# A minibinder against a lipoyl-binding domain-containing protein

The starting design was a 94-residue minibinder that laid a sheet of strands and one helix against a lipoyl-binding domain-containing protein from Chloroflexota. All structures and binding effects described here were computed, and none was measured.

Target sequence: MKYIITVEGETFEIEVGRGGRVWVNRRPLNVDFQGVDGLPQYSLLVDHRSYEAHIEQAEGEEWRMVVAGRPYRARLQQRRRRPQPDAARSRLPATEEVRAPLPGLLVAVPVVVGQRVVQGEVVAVLESMKMNLELRAPRDGVVQALHRSPGAEVDQGEILAVIGPDECESESTPTRNEA

Starting binder: GYFFDGDYYIYYDFRLRVRDDDGDDDYLDVYMYFYRRSWVVSVDGVRSEDEIRRLGRDYAYLLRADDDYSVLIRRYYDEDDDEIRYRVIYRFRQ

This is the structural model for those sequences.
Amino acid sequence: MKYIITVEGETFEIEVGRGGRVWVNRRPLNVDFQGVDGLPQYSLLVDHRSYEAHIEQAEGEEWRMVVAGRPYRARLQQRRRRPQPDAARSRLPATEEVRAPLPGLLVAVPVVVGQRVVQGEVVAVLESMKMNLELRAPRDGVVQALHRSPGAEVDQGEILAVIGPDECESESTPTRNEA
Amino acid sequence: GYFFDGDYYIYYDFRLRVRDDDGDDDYLDVYMYFYRRSWVVSVDGVRSEDEIRRLGRDYAYLLRADDDYSVLIRRYYDEDDDEIRYRVIYRFRQ
């Protein structure tokens, strides 16, 4: 079976065969796809990578998906000639917050405001019920703010750090607002 | 967190440090987000079914969720460590 699916302005031709064979734009993929009973949750294995997804039909032919914590909108369309839209897939916010995923004790903050960090670098360590959680920078950038100090008890969702671009050291940034 | 299509999505990406039976540190990659009144927690690198159960109970407690949570388990071979590992997806109802 062939399908035309548009995801965030990008169009894909999908063919589904027997035995879990899938073609995306005529490129074959081996997919192991398993649902979580009674839930719109699914686990996908593609080339030794695991993805988790929620997939629900919205209004009409629109579908809403959350894949690895990121939301997408998709439209299932009839199979006909479709123009290929321009791809604009990598849009990161200018700043991102590091929040406590669970309540706990903030035991370390191994960074300071103004420090450059890379994605995945530990910016806070939280202890929740004997579990040590290493909270990582969600992007490359600079630590723009630290809201709590080691020794503080924090609630779930509390902002601990803000990571953003380095506007003070950007070459041609005409930003005058260093308030 | 962020807004997408009128909904607010809270997500977290962190590493969980655990100690195995030999006393060595082990690390699990965790993705966690809230969707339609449930916490979805994906944990990668789990080494045993007992660890799967312990993590599930600890998360249910910390998230103030029902102990009746769903679990999807995917078993794989880690070539770098020459070990069987698990990717686990929990769903905890709020």

The binder's second strand paired backbone to backbone with target Asn132 and Glu134, while its Tyr12, Phe14 and Leu16 covered a largely nonpolar patch around target Pro101 and Leu133. Its helix rested against target Leu102 and Met129. Other strands reached target Asp32, Glu52 and Pro71. Each trial mutated the best design so far, called the parent sequence.

## Polar contacts and the face of the sheet

Trial 1 combined D58N in the helix with R74Y in the fifth strand and was predicted to bind more weakly than the starting design. Binder Asp58 had only grazed target Met129 and Met131, whereas the neutral Asn58 settled against Met129. Binder Arg74 had formed a salt bridge with target Asp32 and a hydrogen bond with Ser43, while Tyr74 simply lay against Gln34 and Ser43. Binder Asp29 also lost its salt bridge to target Arg136. The decline could not be assigned to either mutation alone.

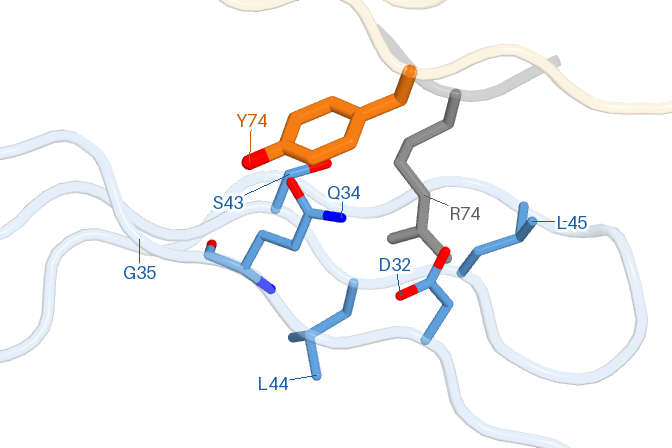
R74Y near target Asp32, Gln34 and Ser43, with the old side chain gray, the new one orange and target residues blue. Each close-up shows one of several predicted models, with close polar atoms joined by dashes; the discussion ignores those that don't recur across predictions.

In trial 2, R17N and Y33H left predicted binding about the same, and the parent was kept. Binder position 17 still bonded to target Asn132 through its backbone, an interaction that needs no particular side chain. In the third strand, binder Tyr33 had leaned on target Glu52, and His33 instead hydrogen-bonded to Gln41.

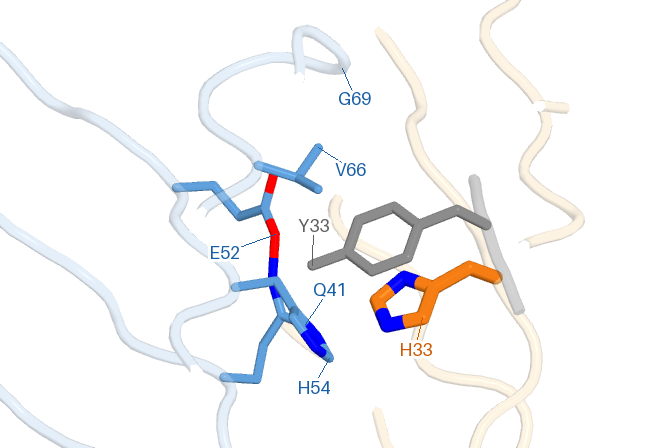
Y33H with target Gln41, Glu52 and His54.

Trial 3 introduced R15K and R87K, and the variant was predicted to bind more weakly. Binder Lys15 kept the backbone bond to target Glu134 but lost the arginine's salt bridge to it, and sat near the like charge of target Arg136. Binder Asp13 and Asp29 both lost their salt bridges to that arginine. In the sixth strand, binder Lys87 retained contact with target Ser50 and added hydrogen bonds to it and the Tyr51 backbone. The disturbed charge network was a plausible cause, although neither mutation was tested separately.

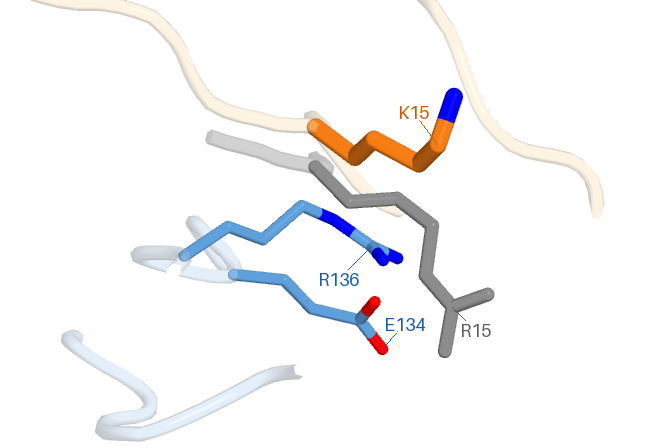
R15K beside target Glu134 and Arg136.

With I89P, trial 4 was predicted to bind far more weakly. Binder Ile89 had touched target Glu52 from the sixth strand, but the variant could not be placed reliably on the target. Proline lacks a backbone amide hydrogen and restricts backbone angles, so it may have disrupted the sheet.

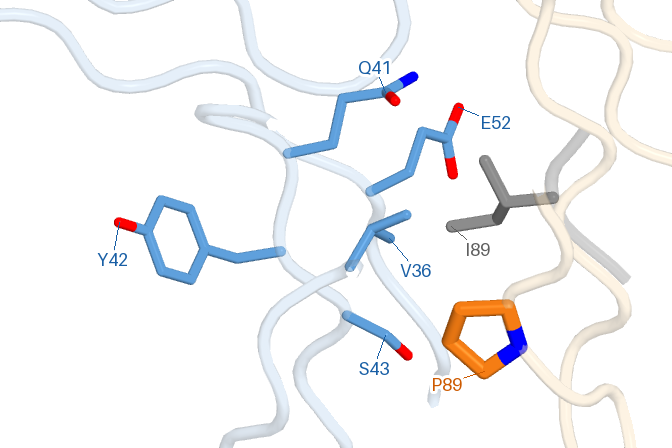
I89P laid onto the parent's pose, near target Gln41, Ser43 and Glu52.

## Around the target's Met129 and Pro101

Trial 5 made the helix mutation Y61V, and the design was predicted to bind much more weakly. Binder Tyr61 had rested against target Met129, and with valine no dependable binding arrangement emerged. Valine is short and a poor helix former, so it may have failed to reach the methionine or unsettled the helix.

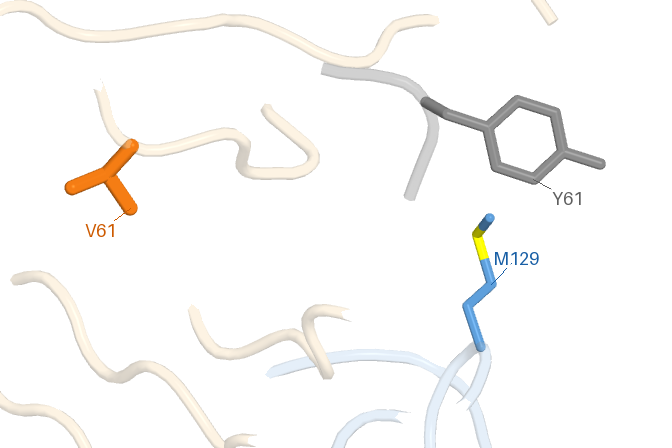
Y61V laid onto the parent's pose, beside target Met129.

Pairing F4W with Y61I in trial 6 made little difference to predicted binding, so the parent stood. Binder Ile61 preserved the contact with target Met129, suggesting that a ring was not essential there. In the first strand, binder Phe4 had touched target Pro71, while the larger Trp4 lay against His54, Arg64, Met65 and Val66. Touching more of the target brought the pair no net benefit.

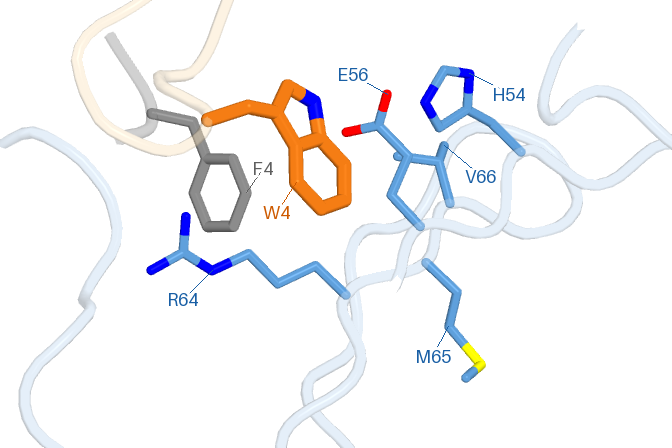
F4W with target His54, Arg64, Met65 and Val66, the old binder laid onto the new pose.

The Y12M variant of trial 7 was predicted to bind far more weakly. Binder Tyr12, in the second strand, had covered target Arg99, Ala100 and Pro101, and the methionine variant had no reliable placement. A flexible chain probably could not reproduce the fit of tyrosine's flat, hydroxyl-bearing ring.

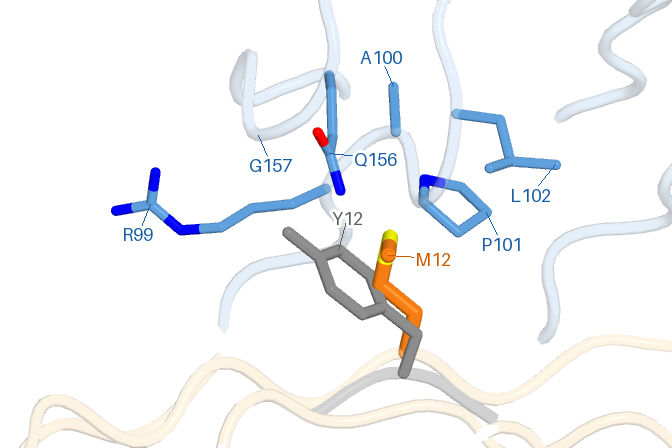
Y12M laid onto the parent's pose, near target Arg99, Ala100 and Pro101.

Trial 8 combined D58N with Y59F, both in the helix, and was predicted to bind far more tightly. Binder Asn58 again made firmer contact with target Met129 than aspartate had, and Phe59 kept the tyrosine's contact with target Leu102. Removing a charge and a hydroxyl plausibly lowered the cost of excluding water from this nonpolar surface. Trial 1 had also contained D58N, but with a different partner, so the credit could not be divided. Both mutations entered the parent sequence.

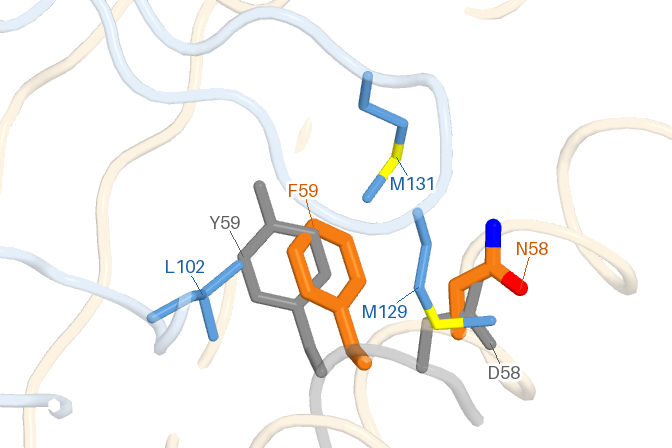
D58N and Y59F against target Leu102, Met129 and Met131.

## The rim and the target's Arg136

In trial 9, Y2F with R17Q was predicted to bind about as tightly as the new parent and was not kept. Binder Tyr2 had no persistent target contact in that parent, while Phe2 reached target His54 and Val66. Binder Gln17 gave up the arginine's packing against target Asn132 but held the backbone bond, as asparagine had.

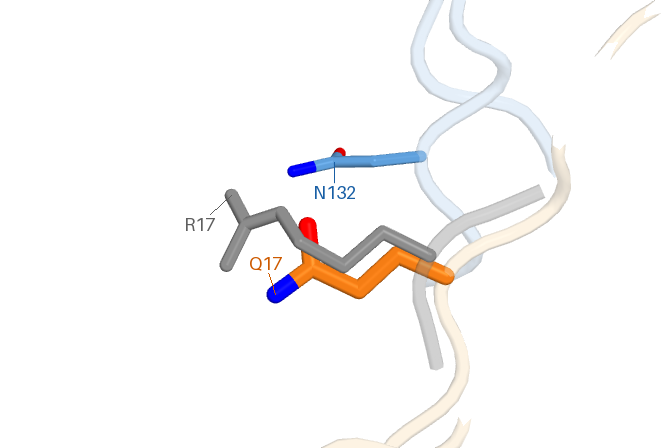
R17Q beside target Asn132.

Trial 10 tested V40I in the fourth strand, with essentially no change in predicted binding. Binder Val40 had touched target Leu39, and the isoleucine's extra carbon extended the contact to Gln41. The parent was retained.

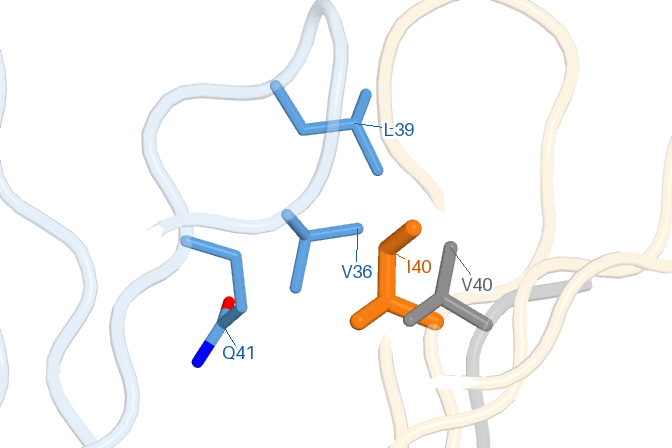
V40I near target Leu39 and Gln41.

After D29E in trial 11, the design was predicted to bind more tightly, and it became the parent sequence. Both aspartate and glutamate at this third-strand position formed a salt bridge with target Arg136. The longer glutamate may have reached its partner with less strain. However, the binder also shifted on the target and lost contacts with target Pro40, Glu56 and the Ser43 backbone, so the contacts alone did not explain the gain.

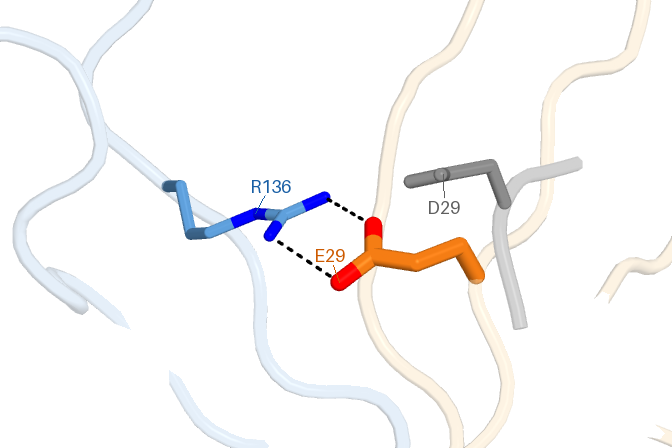
D29E beside target Arg136.

For trial 12, F34E and Y61H together gave a variant predicted to bind much like its parent, which remained in place. Neither side chain at binder position 34, in the third strand, engaged the target consistently. Although the binder shifted, its His61 still met target Met129, supporting the inference that reach mattered more there than exact chemistry.

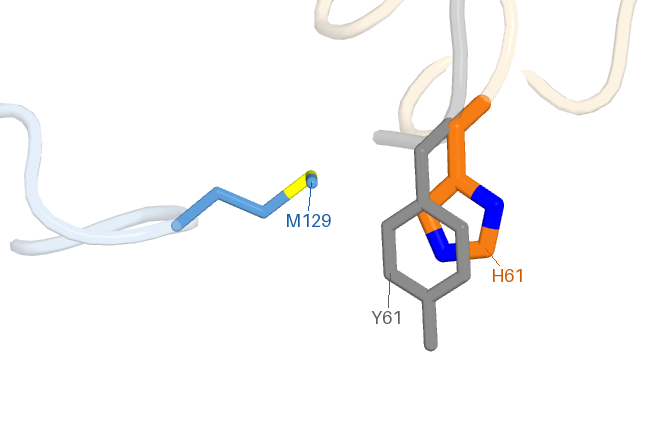
Y61H beside target Met129.

Trial 13 repeated V40I in the Glu29 parent, and predicted binding again stayed level. Binder Val40 now had no lasting target contact, while Ile40 reached target Gln41. Elsewhere, binder Met32 lost contact with target Pro101. The mutation was not carried forward.

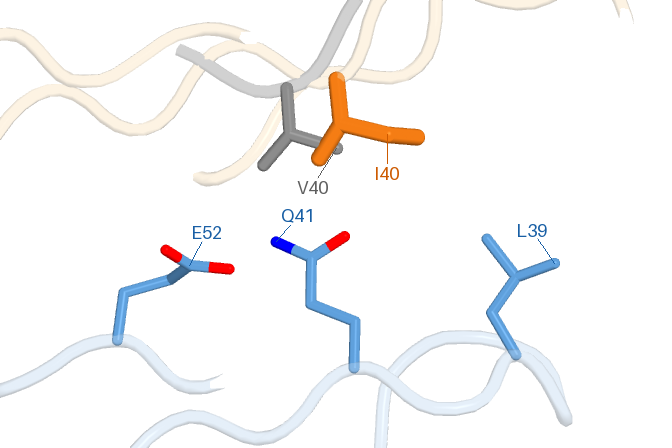
V40I near target Leu39, Gln41 and Glu52.

## The helix face and flanking strands

Trial 14 placed L62F and L63M in the helix and was predicted to bind far more weakly. Binder Leu62 had nestled among target Leu102, Pro103, Ser128 and Met129, but Phe62 touched only Met129. Binder Met63 kept the leucine's contact with target Leu102, while binder Met32 lost its own. The rigid ring probably fitted this site poorly, though the methionine could also have contributed.

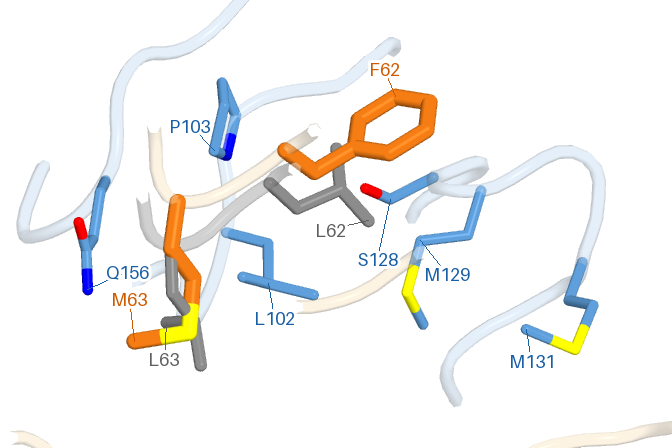
L62F and L63M near target Leu102, Pro103, Ser128 and Met129.

Made alone in trial 15, R74Y left predicted binding roughly unchanged and was not adopted. The arginine's salt bridge to target Asp32 and hydrogen bond to Ser43 disappeared, and binder Tyr74 merely brushed target Gln34, Gly35 and Val36. Those polar contacts thus appeared dispensable in this parent, a caution against blaming their loss for the result of trial 1.

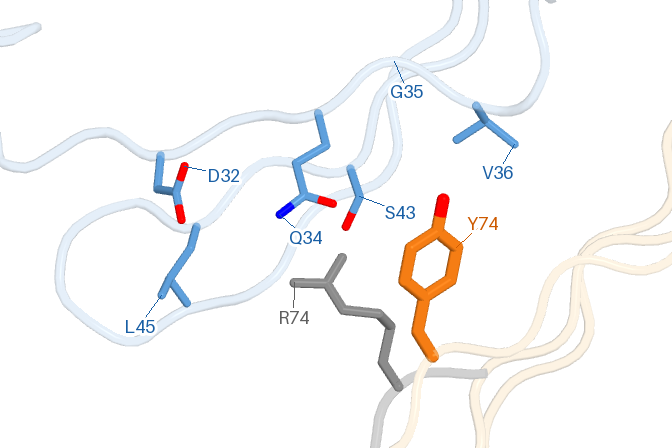
R74Y near target Asp32, Gln34, Gly35, Val36 and Ser43.

Trial 16 brought together Y2E and Y12F, and the variant was predicted to bind much more weakly. Binder Tyr2 had lain against target Arg70 and Pro71, and Tyr12 against Arg99, Ala100 and Pro101. The variant could not be positioned with confidence. The new charge, the missing hydroxyl or both might have been responsible.

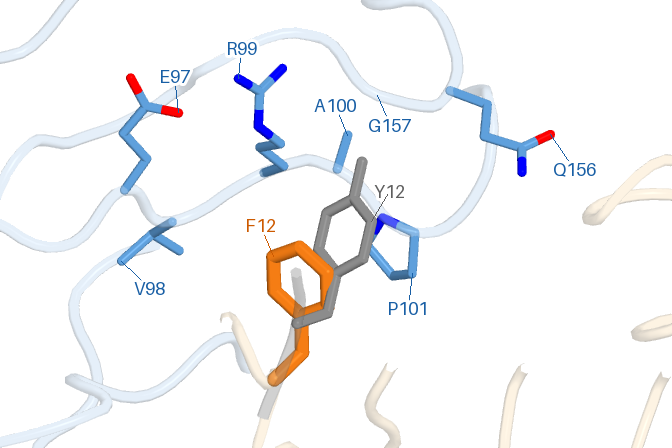
Y12F near target Arg99, Ala100 and Pro101.

## What the target wants

The best design came from trial 11 and carried D29E, D58N and Y59F. It had a confidently modelled interface and was predicted to bind far more tightly than the starting design.

Final binder: GYFFDGDYYIYYDFRLRVRDDDGDDDYLEVYMYFYRRSWVVSVDGVRSEDEIRRLGRNFAYLLRADDDYSVLIRRYYDEDDDEIRYRVIYRFRQ

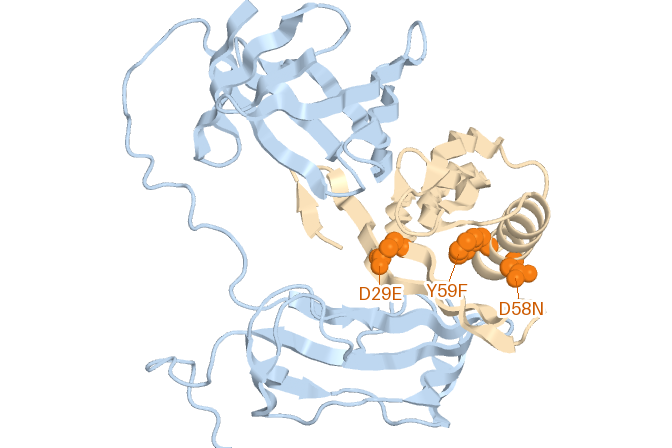
The final complex, with the target pale blue, the binder pale orange and side chains that differ from the start as orange spheres.

The predictions favored a closely fitted, uncharged helix face over target Leu102 and Met129. This meant binder Asn58 with Phe59, leucines at 62 and 63, and a side chain at 61 that reached the methionine, as tyrosine, isoleucine and histidine did.

Along the second strand, the favored design kept binder Tyr12 over target Pro101 and backbone pairing with target Asn132 and Glu134. Binder Phe14 and Leu16 covered the adjoining nonpolar surface but were never varied. Charges were complementary, with binder Arg15 facing target Glu134, and binder Asp13 and Glu29 facing target Arg136. Glutamate was preferred to aspartate at 29.

Binder positions 4, 17, 33, 34 and 40 tolerated the substitutions tried, as did 74 in the later parent, and new contacts there brought no predicted gain. The predictions argued against proline at 89, valine at 61 and methionine at 12, and against the pairs L62F with L63M, Y2E with Y12F, R15K with R87K, and D58N with R74Y.